# Refining a minibinder against a Pacificibacter Hpt domain protein

The target is an Hpt domain-containing protein from Pacificibacter, possibly a single domain of it.

Target sequence: MINKKHSQTAIEQKLAQTLERTKQRFIVDLNHKIAEIETIQILIQNETERQNALARLAFITHRFSGIAATLGLQSIGDCAAEIEQQIASFIQTPTQLSILSGRIEKLLDLMEDAIVKAL

Starting binder, 65 residues with two helices: DEEEEEESEEEIEEKLMLMTQLMRIIRERVAEEMAEVGGGMTEEERQEAKREIRRRLRIEFLPPV

Computed backbone of the complex, before any changes:
Amino acid sequence: MINKKHSQTAIEQKLAQTLERTKQRFIVDLNHKIAEIETIQILIQNETERQNALARLAFITHRFSGIAATLGLQSIGDCAAEIEQQIASFIQTPTQLSILSGRIEKLLDLMEDAIVKAL
Amino acid sequence: DEEEEEESEEEIEEKLMLMTQLMRIIRERVAEEMAEVGGGMTEEERQEAKREIRRRLRIEFLPPV
């Protein structure tokens, strides 16, 4: 048996530490993103502000869908992808807007869960 | 070891501890106020009430920017 396990274990420990640090920094940023998304929830109810607010939300959810799963936050990534896809499909009816609002609430709950569980 | 241009591990951990504590308080208060809202609401009305309560409590617990 060759003893190469020891150097691989050290590399794996460094990678795990780097991922954990990255996750912690992402979670610290979530508080700012929660505040921004709460503002977006208000703005999407105003017809004049809606399209700009949706563009801001699409940017946030695009970033989340690209990184969150890698950090072990799969549910945030999946929920963000659903929101991004809905924005891309156009939102024109009160029913579509209501569905979006529910998805935003789910995303906010998941983000809060991640913060509460960070320690 | 440390990254000079980014927050130290201590600073990140302090922020996480504060954020975790504040978020737990906010979630508890939201649940308490939602229990006081009572029945007779549609699910949509209930979610709107929850959003308003959460937004107000975040403003009350976080300093103004």

The target's site is mostly helical. Its hydrophobic patch of Ile27, Val28, Ile115, Val116 and Leu119 lies between basic Arg21 and Arg25 and an acidic stretch of Glu105, Asp109, Glu112 and Asp113.

All structures and binding outcomes here are computed predictions, not measurements. Each variant carries replacements in the binder and is compared with the reference, the best design so far.

## Variant 1

Binder Glu9, in helix 1, lies against target Arg21 and forms a salt bridge with it. Does p.Glu9Asp weaken binding?

Result: No, predicted binding looks unaffected, and the reference stays. The shorter aspartate loses the packing but keeps the salt bridge, so length seems unimportant here.

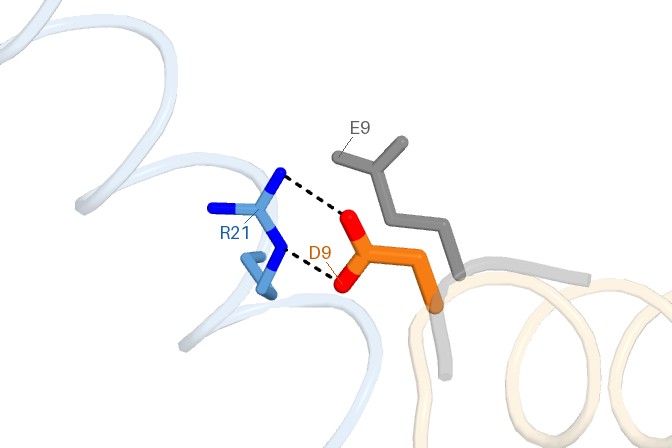
The p.Glu9Asp replacement beside target Arg21, with the old side chain gray, the new one orange and the target blue. In every panel, a dashed line is a polar contact in that particular model; only those that persist from model to model count as bonds in the text.

## Variant 2

Binder Glu7, in a loop, only grazes target Arg25. Does p.Glu7Leu render the binder less effective at binding the target?

Result: No; it is predicted to be about equally effective, and the replacement is dropped. Leucine makes the same faint contact, suggesting that neither side chain contributes much.

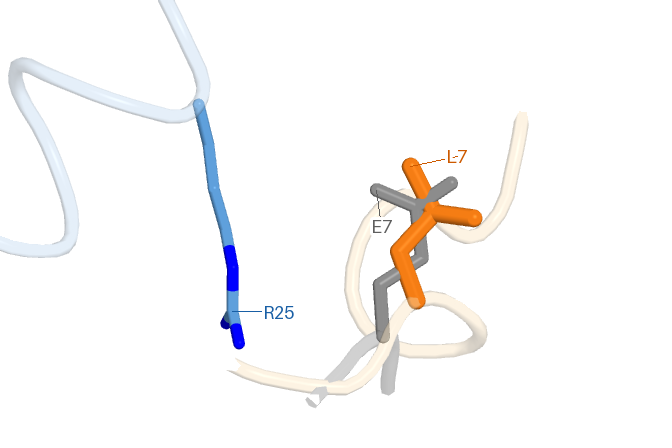
The p.Glu7Leu replacement near target Arg25.

## Variant 3

Binder Glu4, in a loop, has no lasting target contact. In helix 1, Glu9 pairs with target Arg21, Ile12 rests on target Gln24 and Arg25, and Thr20 hydrogen-bonds to the target's Ile115 backbone while touching its Val116 and Leu119. Do p.Glu4Ala, p.Glu9Asp, p.Ile12Val and p.Thr20Ser together impair binding?

Result: No, they improve predicted binding, and all four enter the reference. Asp9 bridges to target Arg21 and Arg25, Val12 keeps the packing, and Ser20 adds a hydrogen bond to the target's Val116 backbone, although binder Arg55 leaves target Ile42. The smaller serine may place its hydroxyl better, but no single replacement can be credited.

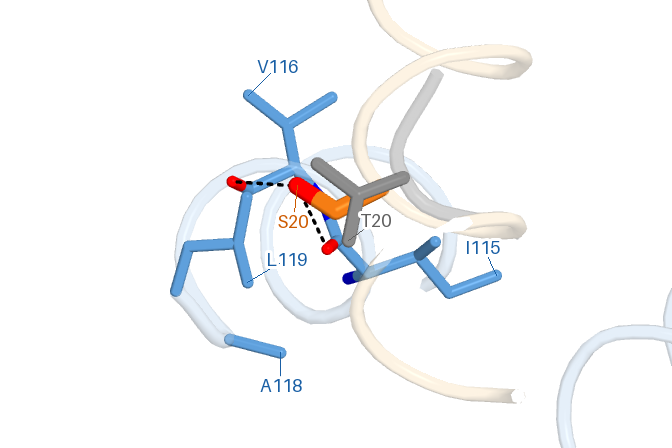
The p.Thr20Ser replacement among target Ile115, Val116, Ala118 and Leu119.

## Variant 4

Binder Met23, in helix 1, nestles against target Glu112, Ile115 and Val116. After p.Met23Leu, how well does this binder bind?

Result: Less well than before, by prediction, so Met23 stays. Leucine touches the same residues, leaving the loss unexplained by contacts. Its branched shape may fit less comfortably than flexible methionine.

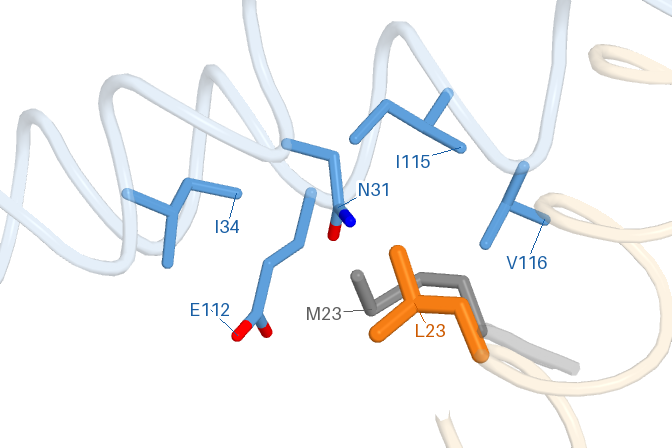
The p.Met23Leu replacement with target Glu112, Ile115 and Val116.

## Variant 5

Binder Glu7 makes a backbone hydrogen bond with target Arg25, and Asp9 pairs with target Arg21 and Arg25. Binder Ser20 bonds to the backbone of target Ile115 and Val116, and binder Arg24 brushes that valine. Do p.Glu7Phe, p.Asp9Gly, p.Ser20Thr and p.Arg24Lys weaken binding?

Result: Yes, they are predicted to, and none is kept. Lys24 settles against target Val116, but Phe7 loses the hydrogen bond, Gly9 the salt bridges, and Thr20 the bond to that valine. Any of these losses could contribute, as could glycine loosening the helix.

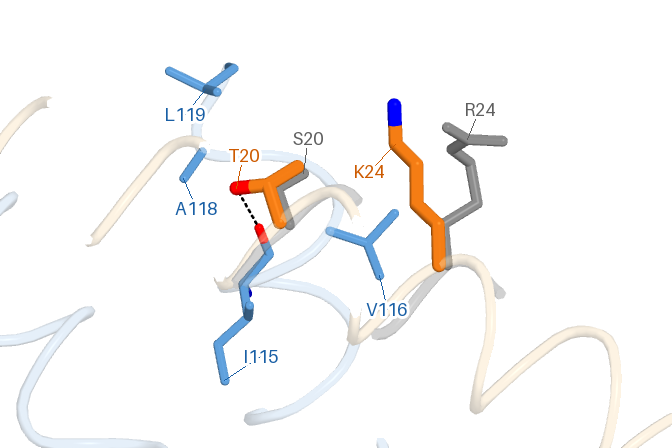
The p.Ser20Thr and p.Arg24Lys replacements near target Ile115, Val116 and Leu119.

## Variant 6

Binder Asp9 forms salt bridges with target Arg21 and Arg25. Does p.Asp9Ser render the binder less effective?

Result: No; it is modelled as about equally effective, and the reference keeps Asp9. Serine has no persistent target contact, so these salt bridges appear dispensable, perhaps because water competes for the charges.

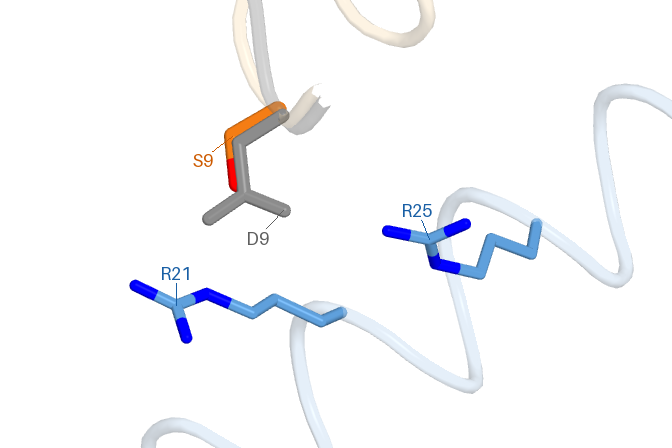
The p.Asp9Ser replacement beside target Arg21 and Arg25.

## Variant 7

Binder Gln47, in helix 2, has no stable contact with the target. Does p.Gln47Ile impair binding?

Result: No, it improves predicted binding and joins the reference. Ile47 lies against target Glu105, whose salt bridge with binder Arg51 gives way to one with binder Lys50. Binder Glu44 now touches and hydrogen-bonds to target Ser98. Nonpolar packing along the target glutamate's carbon chain may seat helix 2 better.

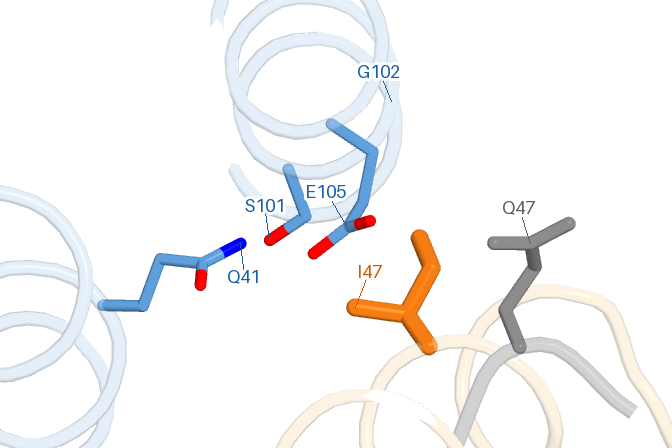
The p.Gln47Ile replacement with target Gln41, Ser101, Gly102 and Glu105.

## Variant 8

In binder helix 1, Glu13 skims target Gln24, Leu16 sits against target Gln24, Ile27 and Val28, and Arg27 pairs with target Glu112 and Asp113. Binder Glu43, in helix 2, has no regular partner. After p.Glu13Asp, p.Leu16Pro, p.Arg27Val and p.Glu43Gln, how well does this binder bind?

Result: Predicted binding is far poorer, and the reference stands. No reliable bound arrangement emerges, so new contacts are unknown. Proline may distort the helix, and valine cannot form salt bridges, but their effects cannot be separated.

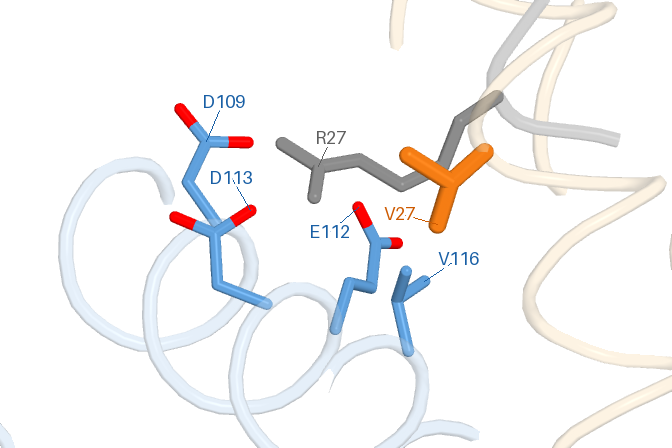
The p.Arg27Val replacement near target Asp109, Glu112, Asp113 and Val116.

## Variant 9

Binder Arg27 bridges to target Glu112 and Asp113, while binder Ile47 rests on target Glu105. Do p.Arg27Ile and p.Ile47Arg weaken binding?

Result: Yes, modelled binding weakens, and both are discarded. Binder Ile27 only brushes target Glu112 and Val116. Arg47 still meets target Glu105, but binder Glu44 loses target Ser98. The missing salt bridges are a plausible cause, though either replacement could contribute.

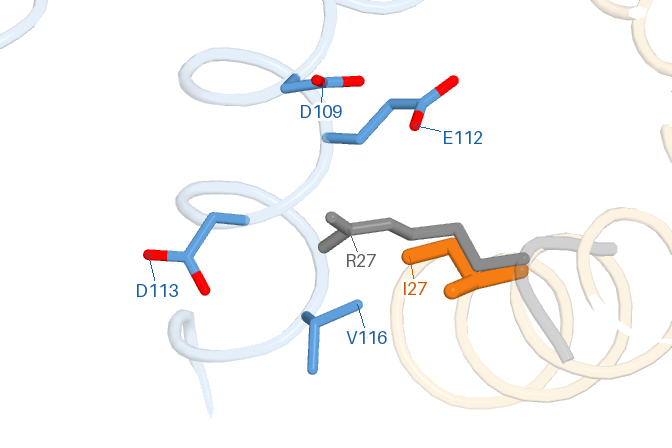
The p.Arg27Ile replacement with target Glu112, Asp113 and Val116.

## Variant 10

Binder Ser20 tucks against target Val116 and hydrogen-bonds to the backbone there and at target Ile115. Does p.Ser20Phe render the binder less effective?

Result: Yes, far less effective in the prediction, so Ser20 stays. The binder can no longer be placed with confidence. Phenylalanine lacks the hydroxyl, and its ring probably cannot fit so close to the target backbone.

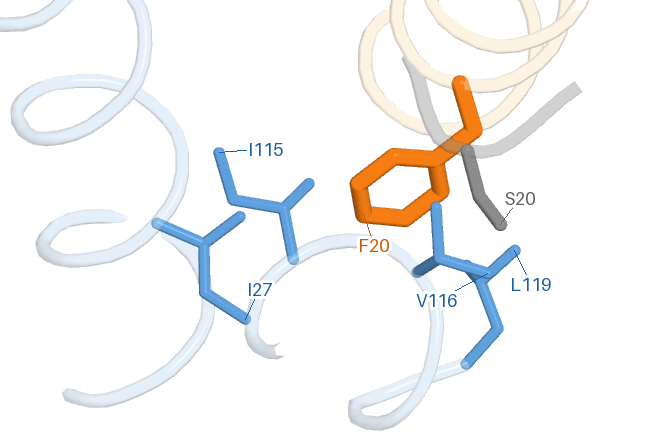
The p.Ser20Phe replacement among target Ile27, Ile115, Val116 and Leu119.

## Variant 11

Binder Arg27 offers its positive charge to target Glu112 and Asp113. Does p.Arg27Glu impair binding?

Result: Yes, predicted binding is severely impaired, and the reference is unchanged. Glu27 loses the salt bridges and sits near target Glu112, which likely repels it. Binder Ser20 loses its packing against target Val116, and binder Glu44 leaves target Ser98. New salt bridges from binder Arg51 and Arg54 to target Glu105 and Asp109, respectively, do not compensate.

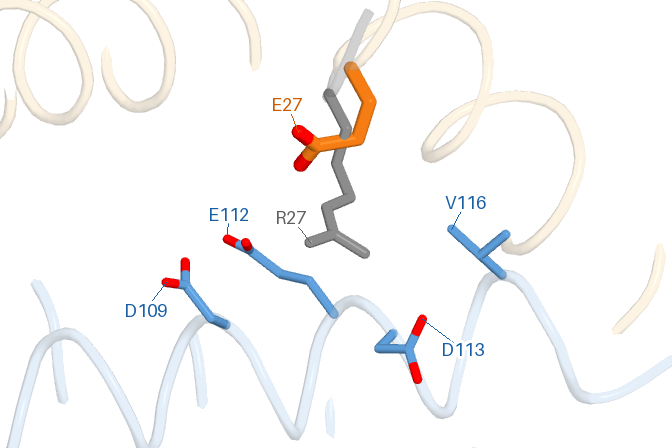
The p.Arg27Glu replacement beside target Asp109, Glu112 and Asp113.

## Variant 12

In binder helix 2, Glu43 has no steady partner, while Glu44 touches and hydrogen-bonds to target Ser98. After p.Glu43Phe and p.Glu44Asp, how well does this binder bind?

Result: It is expected to bind better than before, and both are carried forward. Phe43 lies over target Gly102, and Asp44 retains the hydrogen bond. Glycine's lack of a side chain may leave room for the ring, though neither replacement is tested alone.

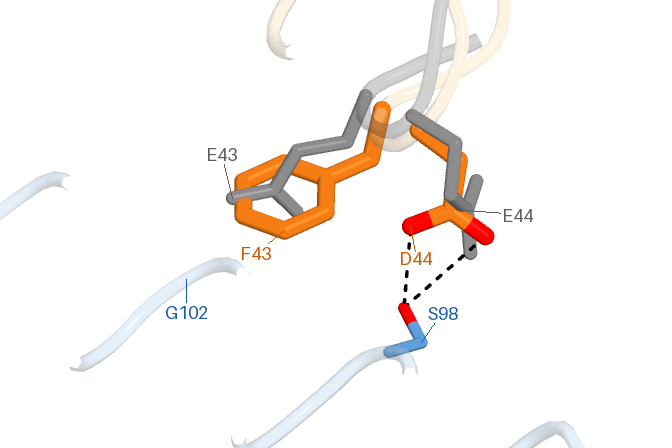
The p.Glu43Phe and p.Glu44Asp replacements with target Ser98 and Gly102.

## Variant 13

Binder Leu16 now contacts target Gln24, Ile27, Val28, Ala118 and Leu119, and binder Leu62, in a loop, grazes target Asn31. Do p.Leu16Ala and p.Leu62Val weaken binding?

Result: Yes, predicted binding falls sharply, with no dependable bound structure, and neither is kept. Alanine probably leaves a gap over the hydrophobic patch, although a contribution from Val62 cannot be excluded.

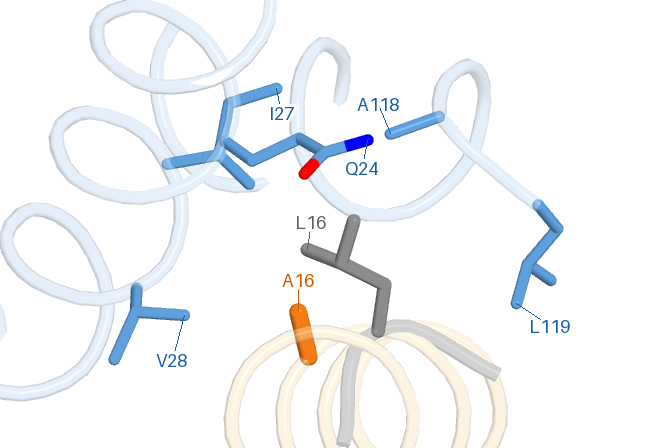
The p.Leu16Ala replacement among target Gln24, Ile27, Val28, Ala118 and Leu119.

## Variant 14

Binder Leu16 reaches from target Gln24, Ile27 and Val28 across to target Ala118 and Leu119. Does p.Leu16Met render the binder less effective?

Result: Yes, it is computed to be less effective, so Leu16 stays. Methionine misses target Ile27 and Leu119. Binder Ser20 and Arg24 also stop packing against target Val116, and Arg24 loses its hydrogen bond there. Leucine's shape seems to matter beyond its hydrophobicity.

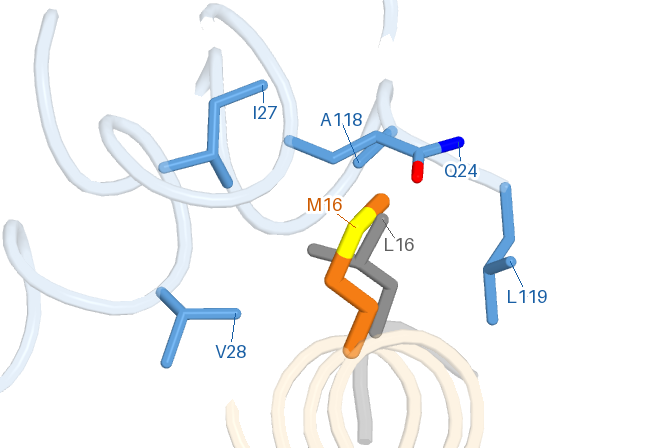
The p.Leu16Met replacement with target Gln24, Ile27, Val28, Ala118 and Leu119.

## Variant 15

Binder Arg27 lies along target Glu112 and forms salt bridges with it and target Asp113. Does p.Arg27Asn impair binding?

Result: Yes, modelled binding is greatly impaired, and Arg27 remains. Asparagine scarcely reaches target Glu112 and Val116, although binder Arg55 regains target Ile42. A short, neutral polar group apparently cannot stand in for a long, positive one.

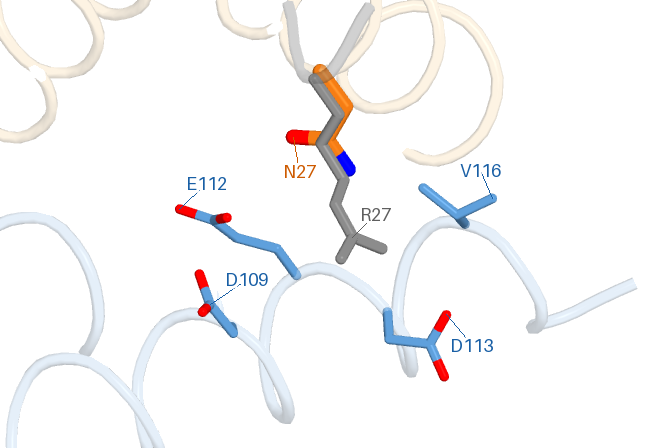
The p.Arg27Asn replacement near target Glu112, Asp113 and Val116.

## Variant 16

In the current reference, binder Asp9 pairs with target Arg21, and binder Val12 rests on target Gln24. After p.Asp9Tyr and p.Val12Asn, how well does this binder bind?

Result: Far less well, by prediction, so both are dropped. Tyr9 trades the salt bridge for packing and a hydrogen bond with target Gln24, while Asn12 shifts to target Val28. Since serine is tolerated at position 9, tyrosine's bulk or asparagine's polarity is a likelier cause than the lost charge.

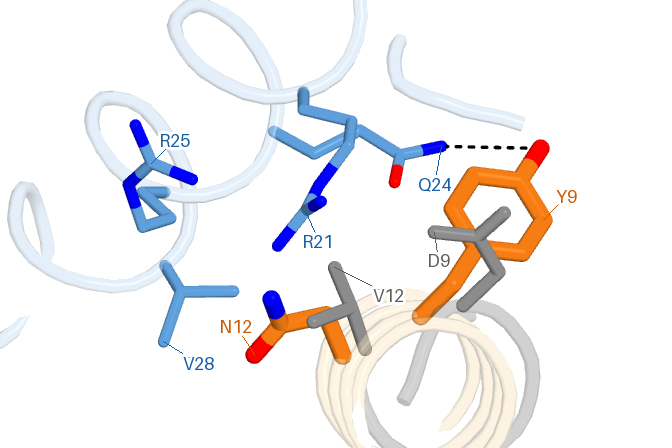
The p.Asp9Tyr and p.Val12Asn replacements with target Arg21, Gln24, Arg25 and Val28.

## Variant 17

Binder Val65, at the tip of the C-terminal loop, makes no lasting target contact. Does p.Val65Phe weaken binding?

Result: No, it strengthens predicted binding and enters the reference. Phe65 makes a backbone hydrogen bond with target His32. This may anchor the tail, though it does not explain why an aromatic ring helps.

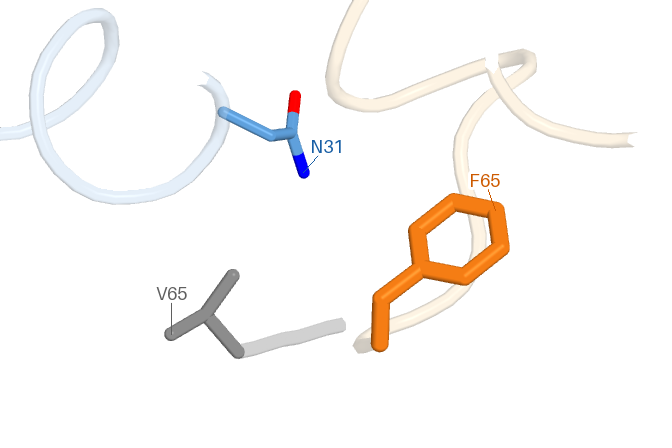
The p.Val65Phe replacement near target Asn31, with the old binder laid onto the new pose.

## Variant 18

Binder Glu6, in a loop, pairs with target Arg21, and Leu16 covers target Gln24, Ile27, Val28 and Leu119. Binder Arg27 bridges to target Glu112 and Asp113, and binder Lys50, in helix 2, to target Asp109. Do p.Glu6Ala, p.Leu16Phe, p.Arg27Ser and p.Lys50Leu render the binder less effective?

Result: Yes, it is predicted to be far less effective, with no trustworthy placement, and none is kept. Removing charged partners and crowding position 16 could both be responsible.

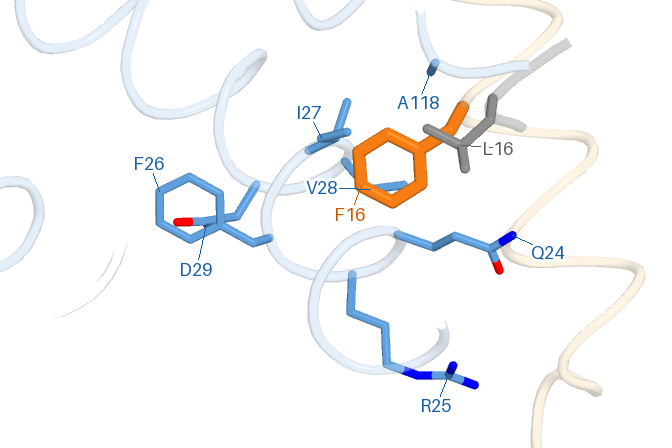
The p.Leu16Phe replacement near target Gln24, Ile27, Val28 and Ala118, with the variant laid onto the reference's pose.

## Variant 19

Binder Gly39, in the loop between the helices, has no consistent target contact. Does p.Gly39Pro impair binding?

Result: No; predicted binding is left about intact, and the reference keeps glycine. Proline also makes no steady contact, which probably explains the tolerance. Target Leu119 now touches binder Ser20 instead of binder Leu16.

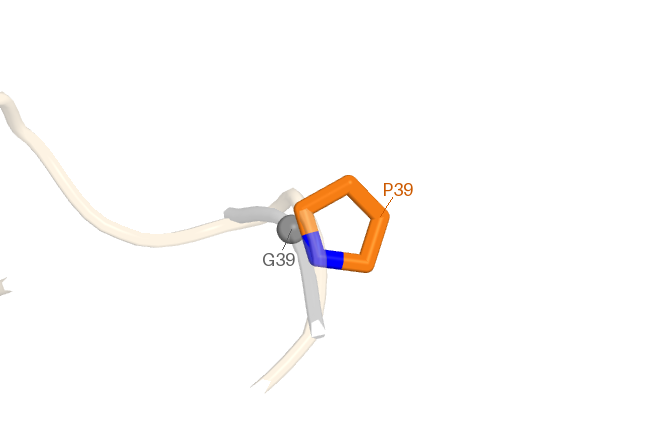
The p.Gly39Pro replacement, with no target residue close enough to draw.

## What does this target want from a binder?

The best design is variant 17, predicted to bind far better than the start, with a confidently modelled interface. It carries p.Glu4Ala, p.Glu9Asp, p.Ile12Val, p.Thr20Ser, p.Glu43Phe, p.Glu44Asp, p.Gln47Ile and p.Val65Phe.

Final sequence: DEEAEEESDEEVEEKLMLMSQLMRIIRERVAEEMAEVGGGMTFDERIEAKREIRRRLRIEFLPPF

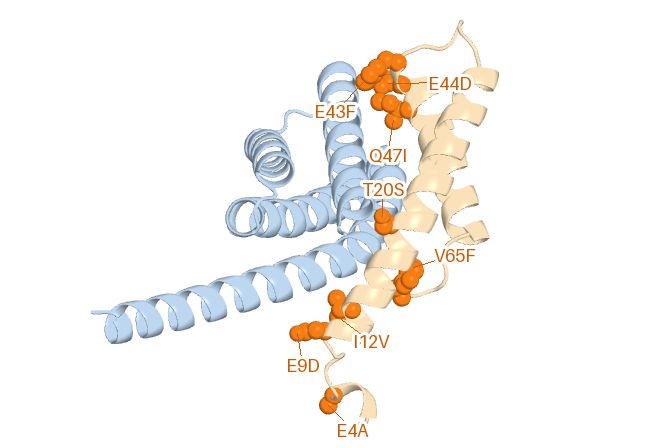
The whole final complex, with the target pale blue, the binder pale orange and side chains that differ from the start as orange spheres.

The predictions favor a binder whose helix 1 closely fits the hydrophobic patch, with leucine at 16, a small hydroxyl-bearing residue at 20 to bond with the target backbone, and methionine at 23. Binder position 27 calls for arginine's reach and positive charge opposite target Glu112 and Asp113.

On helix 2, they favor nonpolar Ile47, and Phe43 together with Asp44, while the tail benefits from Phe65. Binder Lys50 and Arg54 pair with target acids, and binder Arg58 hydrogen-bonds to target Asn31, though none is tested alone. Binder positions 7, 9 and 39 tolerate the single replacements tried.

The predictions argue against bulk at binder position 20, an acidic or short neutral residue at 27, and Tyr9 combined with Asn12. Even swapping leucine and methionine at 16 or 23 costs predicted binding.